# Side-chain requirements of a minibinder for azaphilone cluster protein L

The binding site on this target poses a problem of mixed chemistry. Its largely helical surface places flexible, nonpolar methionines beside small hydroxyl-bearing side chains, glutamates and a histidine. A binder has to cover the nonpolar surface while leaving the polar groups either paired or open to water.

The target is the azaphilone pigments biosynthesis cluster protein L N-terminal domain-containing protein from leotiomyceta, and the binder is a 63-residue minibinder. All structures and binding outcomes here are computed predictions, and none comes from an experiment.

Target sequence: MDPLSITAAIIAITTAAVQSVQCLTKTIDSFSEAPDTVKNVRVDLNAIRPVLQNLLKVIQGNPSQISFSEHIAQAIQNCETACRVFQLQVERWMRHSSKDKLFWVDRWKVGLLLPERIKTFRGKLTDCKGTLSIALSTATIITASRQESLMKEMRDMMLQHNEVVIRQKITQAEVDEDERAHNLQQLTDSESNEPHFSSLLARERDQSKHQLLQELEKREATNSIFREICEEALSKTVYERTGQMIKRVKATNHSSALAGFINTSEQEHSIFQDISDITADNRSIAVVGVVGDFDFKSLYTTVGSGSAPGKGSEIQEDMKI

Starting design: MKKNKELLKQVLKFMKYVLKLQPNKKAKKVFKEFEKEAKKNKGKFTKKELLEVIAEFLDAFFD

The predicted pose of the binder on its target:
Amino acid sequence: MDPLSITAAIIAITTAAVQSVQCLTKTIDSFSEAPDTVKNVRVDLNAIRPVLQNLLKVIQGNPSQISFSEHIAQAIQNCETACRVFQLQVERWMRHSSKDKLFWVDRWKVGLLLPERIKTFRGKLTDCKGTLSIALSTATIITASRQESLMKEMRDMMLQHNEVVIRQKITQAEVDEDERAHNLQQLTDSESNEPHFSSLLARERDQSKHQLLQELEKREATNSIFREICEEALSKTVYERTGQMIKRVKATNHSSALAGFINTSEQEHSIFQDISDITADNRSIAVVGVVGDFDFKSLYTTVGSGSAPGKGSEIQEDMKI
Amino acid sequence: MKKNKELLKQVLKFMKYVLKLQPNKKAKKVFKEFEKEAKKNKGKFTKKELLEVIAEFLDAFFD
């Protein structure tokens, strides 16, 4: 794997994404008769453009920050593709509305699910913007935390705040994923068998519904990338603050998972730890790391009471501001 | 004392550096308002107040 080849690829993909955003913006602006629902996509395009441009600047200036690149490149590519595909759809939908001749938009009234497809596309842009903002802000905070004149107390506070924000984003993403999975299942279950000797318009409607379902599924894939980038950003921030590699510690179904230094002395914090993929499920307890004198009865009581997983952030209690 | 004055200096330097790396309109507004308050207050901030300003500044990047 060649670091120069990866950097060049990410720069190329990011440049293409900026161009696709700009081209779609120009395409939407060229349709003076476009409904507000189409024109409002411009708001989302204008919001994501500076995030992409800043990301390009960071990648070109700090190639060593490429540790986010695999999932970031995929998120950027998904954004570029979504903009390009949506541009073709807008051009097709607005073909008869060019210039000042036509005030009726024939595609809007035939039930092609256009409002829902626009909403889905705007969701993809918002998801991508959020994803890239996490990556960009984390890289910026880590870079700034490396200033040699910075007091350790301030450095630790900045990194800890970023960890809190990212953890909140991960939790919210899990909730949102559950809601969308439920809604998608209900949409799929509402489909019925109808005689196919109905009109040709009924067949076109069924194809448009199928396309909408495919677009919703692609949005779920984009959200999975968001979750992965948040996990990576959290792990990098924790590593920068503590020197420990701690990734993907999860507790579900009234479980507890603790990772790191648990009730340890200051001397033990110099020990390097590489901890990943720790799962506690179904009223269980997982403890990984360097453990001092710790009362595991408190974890048993917490598990039995249904307390929230992740209560054991023992590293945080040993860290001073 | 000297530690709080040095912390204030580092907070301002940090905010400037972050805005140089990643321009952000909301964060710049927080920085300018804090700069103004620092002059008005003659740099008399508690450590807790400085940490709260840093948190407000950083939160702007997640909007």
């Amino acid at each position: 794997m060649d670091p120069l080849s990866i950097t060049a690829a990410i720069i190329a993909i990011t440049t293409a994404a900026v161009q696709s955003v700009q081209c779609l913006t120009k395409t939407i602006d060229s349709f003076s008769e476009a409904p507000d629902t189409v024109k409002n996509v411009r708001v989302d395009l204008n919001a994501i453009r500076p995030v992409l441009q800043n990301l390009l600047k960071v990648i070109q200036g700090n190639p060593s920050q490429i540790s986010f690149s695999e999932h970031i490149a995929q998120a950027i590519q998904n954004c570029e593709t979504a903009c390009r595909v949506f541009q073709l759809q807008v051009e097709r939908w607005m073909r008869h509305s060019s210039k000042d001749k036509l005030f009726w938009v024939d595609r809007w009234k035939v039930g092609l699910l256009l409002p829902e497809r626009i909403k889905t596309f705007r969701g993809k842009l918002t998801d991508c913007k959020g994803t890239l903002s996490i990556a960009l802000s984390t890289a910026t905070i880590i870079t700034a935390s490396r200033q040699e004149s910075l007091m350790k107390e301030m450095r630790d506070m900045m990194l800890q705040h970023n960890e809190v924000v990212i953890r909140q984003k991960i939790t919210q993403a899990e909730v949102d994923e559950d809601e969308r999975a439920h809604n998608l299942q209900q949409l799929t279950d509402s489909e019925s068998n109808e005689p196919h000797f109905s009109s040709l318009l009924a067949r076109e409607r069924d194809q448009s519904k199928h396309q909408l379902l495919q677009e919703l599924e692609k949005r779920e894939a984009t959200n999975s990338i968001f979750r992965e980038i948040c996990e990576e950003a959290l792990s990098k921030t924790v590593y920068e603050r503590t020197g420990q590699m701690i990734k993907r510690v999860k507790a579900t179904n009234h479980s507890s998972a603790l990772a790191g230094f648990i009730n340890t002395s200051e001397q033990e914090h110099s020990i390097f730890q590489d901890i990943s993929d720790i799962t506690a499920d179904n009223r269980s307890i997982a403890v990984v790391g360097v453990v001092g004198d710790f009362d595991f009865k408190s974890l048993y009581t917490t598990v039995g009471s249904g307390s929230a997983p992740g209560k054991g952030s023992e590293i945080q209690e040993d860290m001073k501001i | 004392m000297k530690k709080n004055k040095e912390l204030l200096k580092q907070v301002l330097k940090f905010m400037k550096y972050v805005l140089k790396l990643q321009p952000n309109k909301k964060a710049k507004k927080v920085f300018k308002e804090f700069e103004k308050e620092a002059k008005k207050n003659k740099g008399k901030f508690t450590k807790k107040e400085l940490l709260e300003v840093i948190a407000e500044f950083l939160d702007a990047f997640f909007d």

The binder meets the target through helix 1, the loop that follows it, and helix 3. Each design makes one substitution in the running best, initially the starting design, and only a substitution that ranks higher is carried forward.

## Contacts along helices 1 and 3

A55S, in helix 3, is predicted to be harmless but brings no gain. The alanine rests against target H161, whereas the serine cannot be placed reliably, so the role of its hydroxyl is unknown.

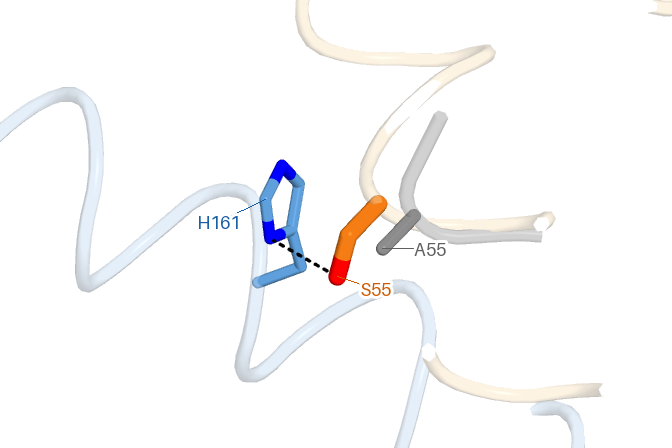
A55S near target H161, with the old side chain in gray, the new one in orange and the target in blue. The close-ups each come from a single predicted structure, whose polar contacts are dashed; the text goes by what most predictions agree on, which may be fewer bonds.

Y17L, in helix 1, leaves the ranking about the same. Leucine keeps the tyrosine's contacts with target A144 and Q147 but cannot hydrogen-bond to Q147, which suggests that this bond contributes little.

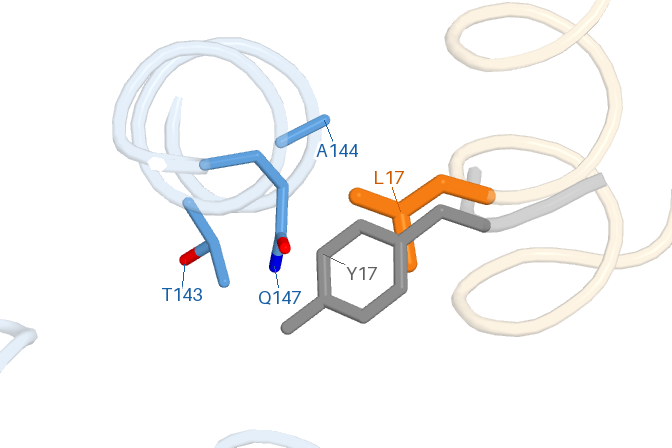
Y17L with target T143, A144 and Q147.

The design with E6Q, early in helix 1, ranks level with the running best. Glutamate only grazes target M151, and the neutral glutamine lies against it more fully. Binder F62 also gains contact with target K169, but these changes bring no evident benefit.

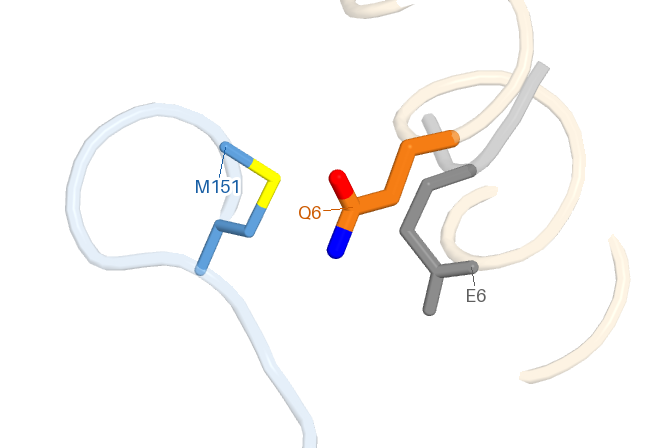
E6Q beside target M151.

In helix 3, D59S is predicted to bind about equally well. The aspartate hydrogen-bonds to target H161, which the shorter serine hardly reaches. The bond appears dispensable, perhaps because water can replace it.

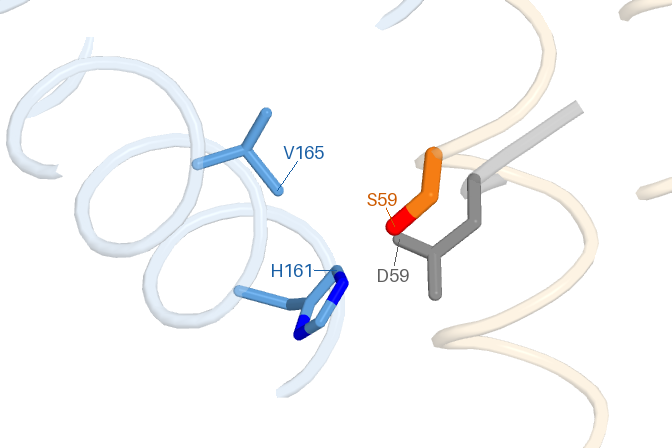
D59S with target H161 and V165.

K47Y, also in helix 3, ranks higher and becomes the running best. The lysine forms a salt bridge with target E153. Tyrosine stays against that glutamate, exchanges the salt bridge for a hydrogen bond and also reaches target M157, while binder I54 gains contact with target M158. A ring tipped with a hydroxyl plausibly suits a spot where a carboxylate borders a methionine.

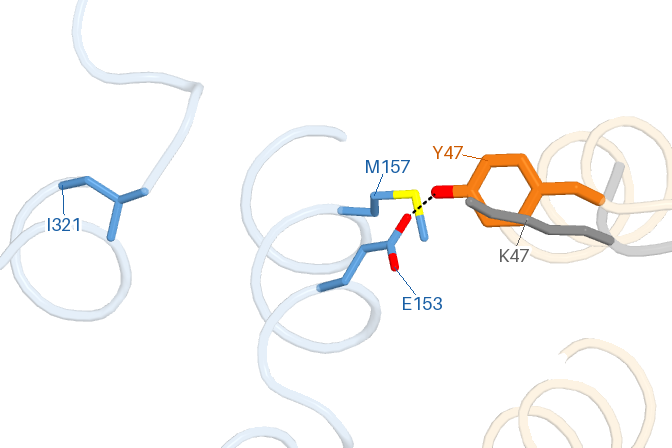
K47Y with target E153, M157 and I321.

## The loop and the helical faces

Q22W, in the loop after helix 1, is predicted to be harmful and is dropped. In the running best, glutamine touches target L136 and hydrogen-bonds to target S137 and T140. Tryptophan has no well-defined position, and its rigid double ring may be too large for this spot.

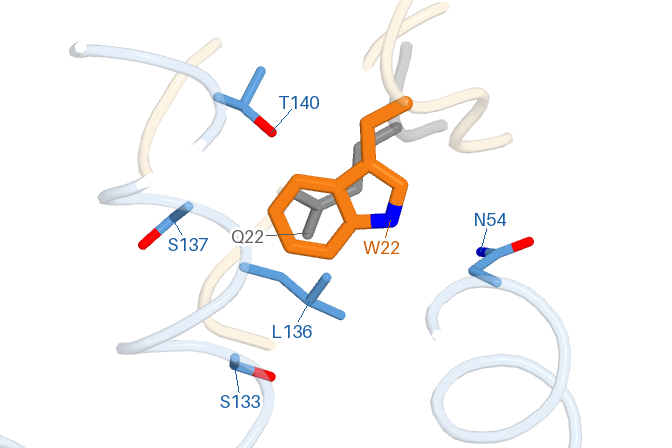
Q22W among target N54, S133, L136, S137 and T140.

With A55E in helix 3, predicted binding is essentially unchanged. Glutamate lies against target H161 as alanine does, and its extra length and charge find no new partner.

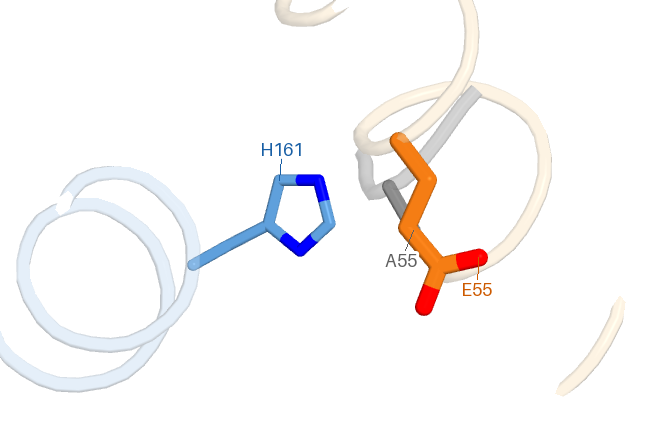
A55E beside target H161.

F61W, near the end of helix 3, ranks far lower. The phenylalanine sits against target S137 and I141, but the tryptophan cannot be located with confidence. Since both are aromatic, the likely difficulty is the size or shape of the indole.

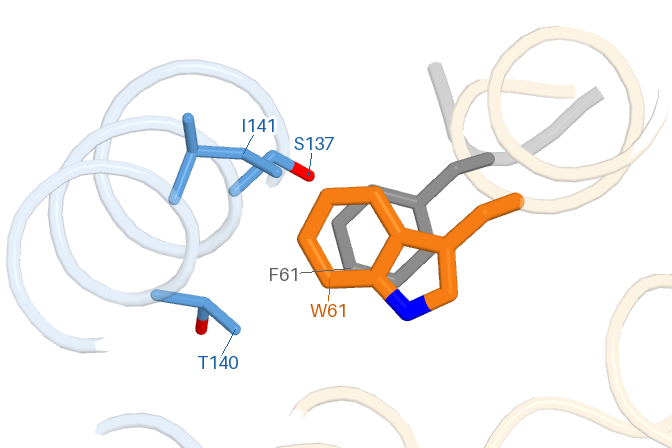
F61W with target S137, T140 and I141.

L7I, in helix 1, makes no clear difference to the ranking. Both isomers touch target M154, whose flexible side chain can probably adapt to either branching pattern.

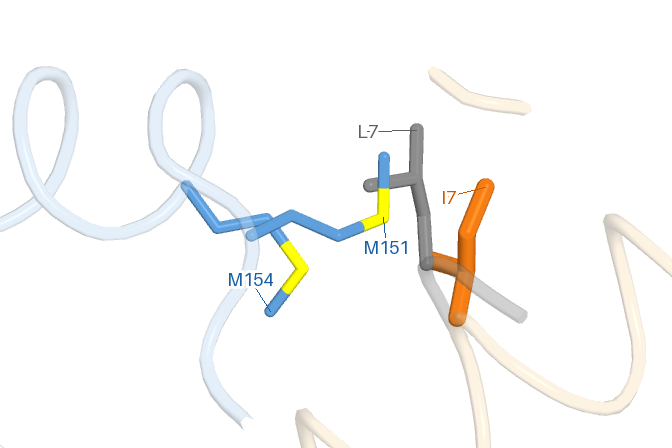
L7I with target M151 and M154.

Back in the loop, Q22L is predicted to be harmless. Leucine gives up the hydrogen bonds to target S137 and T140 and lies against target N54, L136 and T140. Elsewhere, binder Y17 gains target T143 and binder A55 loses target H161. Nonpolar contact may offset the missing bonds, so bulk explains the tryptophan result better than lost polarity does.

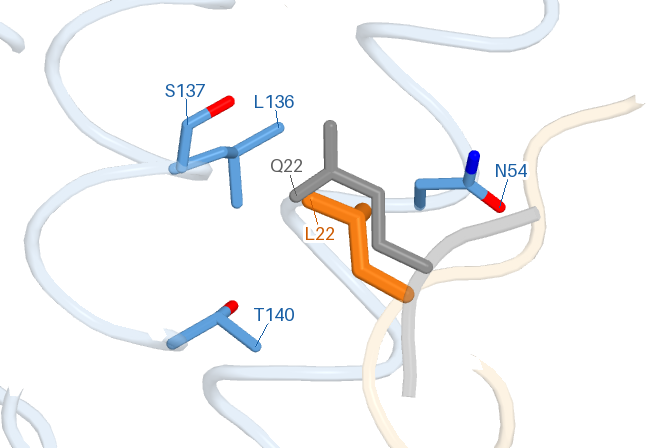
Q22L among target N54, L136, S137 and T140.

Y17I ranks alongside the running best. Isoleucine preserves the contacts from this part of helix 1 to target A144 and Q147, again suggesting that the ring is optional. Other shifts may cancel out: binder K13 and L21 gain target L150 and A144, respectively, while binder L7 loses target M154 and binder F62 loses a backbone hydrogen bond with target K169.

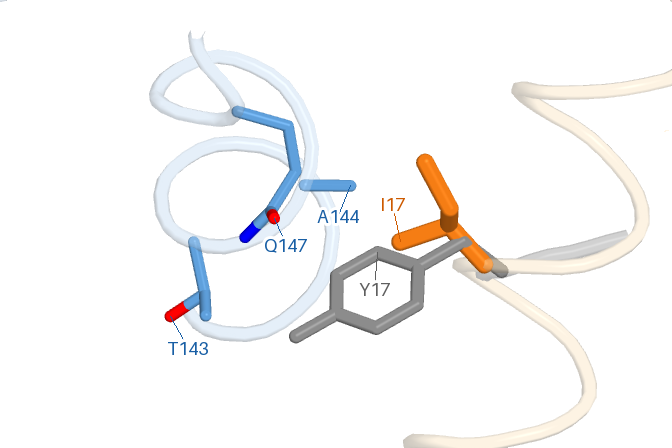
Y17I with target T143, A144 and Q147.

The F61L design is predicted to bind neither better nor worse. Leucine keeps target I141 but loses target S137. A backbone hydrogen bond appears between binder K20 and target K57, and the one between binder F62 and target K169 disappears. This helix 3 position seems to accept a smaller nonpolar side chain much more readily than a larger one.

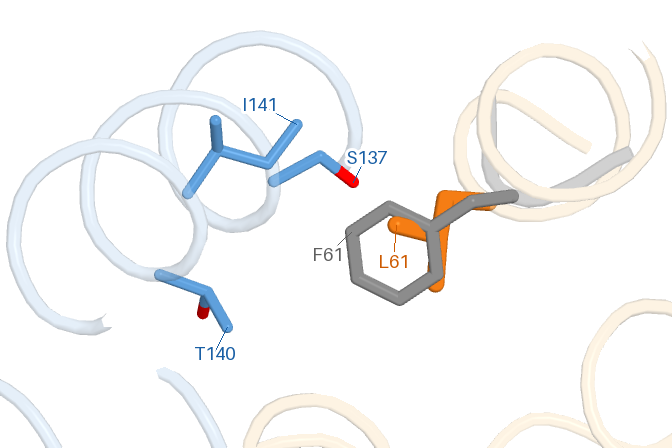
F61L with target S137, T140 and I141.

L21S, at the end of helix 1, is predicted to bind worse, so the running best still carries only K47Y. Leucine covers target T140 and T143, while the placement of serine is uncertain. Threonines offer methyl groups as well as hydroxyls, and a short polar side chain probably leaves that nonpolar surface uncovered.

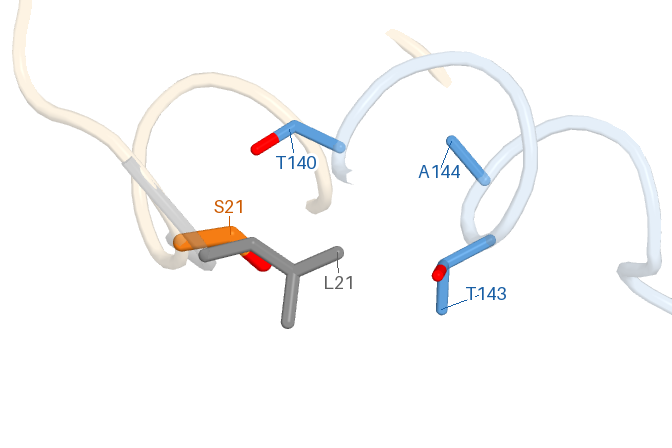
L21S with target T140, T143 and A144.

## In and around the methionine patch

V11L, in helix 1, is predicted to be helpful and joins K47Y in the running best. Valine touches only target M154, whereas leucine, one carbon longer, also reaches target M158. Binder L7 gains contact with target E153, and binder I54 with target H161. The added reach plausibly fills space against the methionines.

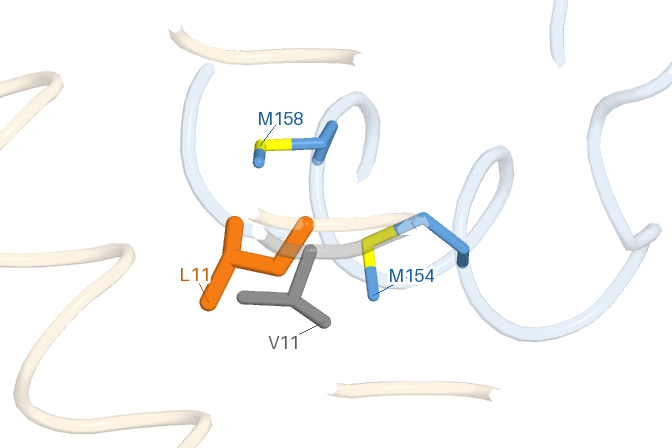
V11L with target M154 and M158.

E6W is predicted to bind far worse and is discarded. The glutamate in helix 1 only brushes target M151, and the tryptophan takes up no reliable position. The contacts do not explain so large a loss, although the tolerance of glutamine points to bulk or hydrophobicity more than to removal of the charge.

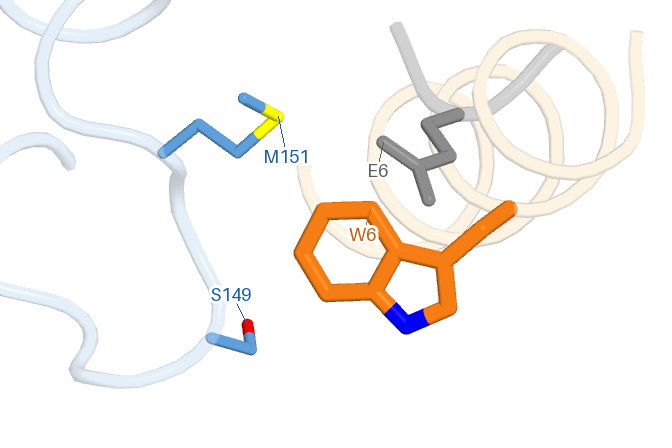
E6W with target S149 and M151.

Further along helix 1, Y17T has little effect on the ranking. Threonine keeps target A144 and trades target Q147 for E148, to which it hydrogen-bonds. Binder L21 gains target A144, while binder Q10 loses its hydrogen bond to the backbone of target S149. Even a small polar residue appears adequate here, and the tyrosine stays.

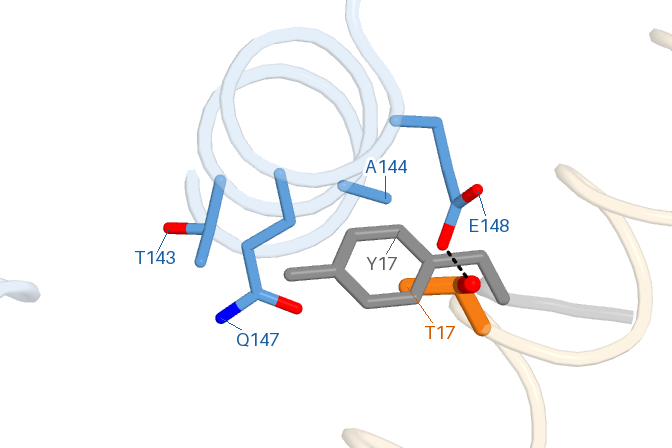
Y17T with target T143, A144, Q147 and E148.

A55F, in helix 3, ranks far higher and is carried forward. Alanine meets only target H161, but the phenyl ring spans target M157 and H161. Aromatic rings pair well with methionine sulfur and with imidazole, which may explain a gain that neither serine nor glutamate gives in earlier designs.

Contacts also shift along helix 1, so the benefit may not be wholly local. Binder K3 gains target M151, and binder F14 and Y17 gain target E148. Target E153 loses its salt bridge with binder K3 and its contact with binder L7, and binder Q10 loses its bond to the backbone of target S149.

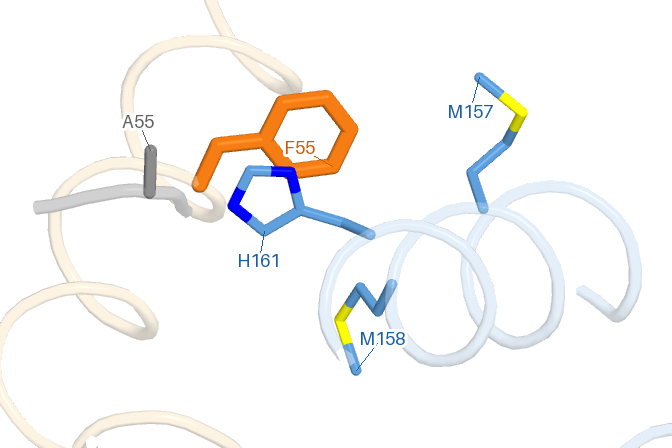
A55F with target M157, M158 and H161.

## The whole interface

The best design overall combines K47Y, V11L and A55F. It ranks far higher than the starting design, and its interface is predicted with confidence.

Final design: MKKNKELLKQLLKFMKYVLKLQPNKKAKKVFKEFEKEAKKNKGKFTYKELLEVIFEFLDAFFD

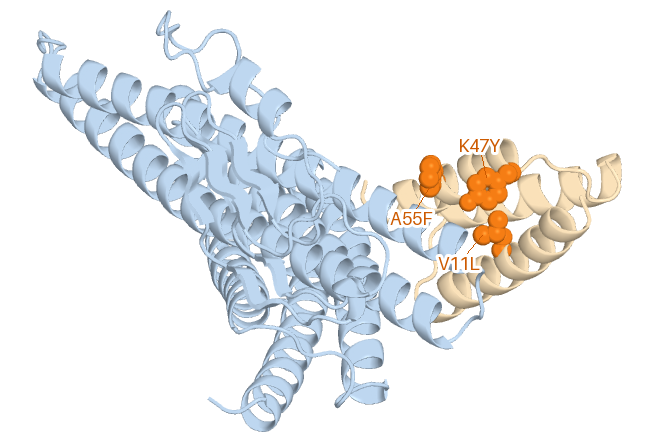
The final complex, with the target in pale blue, the binder in pale orange and the side chains that differ from the start as orange spheres.

The predictions favor broad nonpolar coverage of target M151, M154, M157 and M158, supplied by binder L7, L11, F14, Y47, L51, I54, F55 and L58. The gains come from leucine at position 11 and aromatic rings at 47 and 55. Individual contacts shift as substitutions accumulate: in the final model, binder L11 and Y47 both touch target M154, without their earlier links to target M158, E153 or M157. Covering the patch may therefore matter more than any particular pairing.

Around target S137 to T143, the predictions favor leucine over serine at binder position 21, glutamine or leucine at 22, and phenylalanine or leucine at 61. Binder F62 lies against a surface that includes target I134, V165 and I166, and binder Q10 hydrogen-bonds to the backbone of target M151. Like F14 and L58, these two are never varied, so their importance is inferred from contacts alone.

Binder position 17 accepts aromatic, aliphatic and small polar side chains, and the side-chain hydrogen bonds at 17, 22 and 59 can each be given up without a clear predicted cost. Added bulk helps only at selected positions. The predictions favor placing it where it reaches the methionine patch, while avoiding tryptophan at 6, 22 and 61 and keeping the nonpolar cover at 21.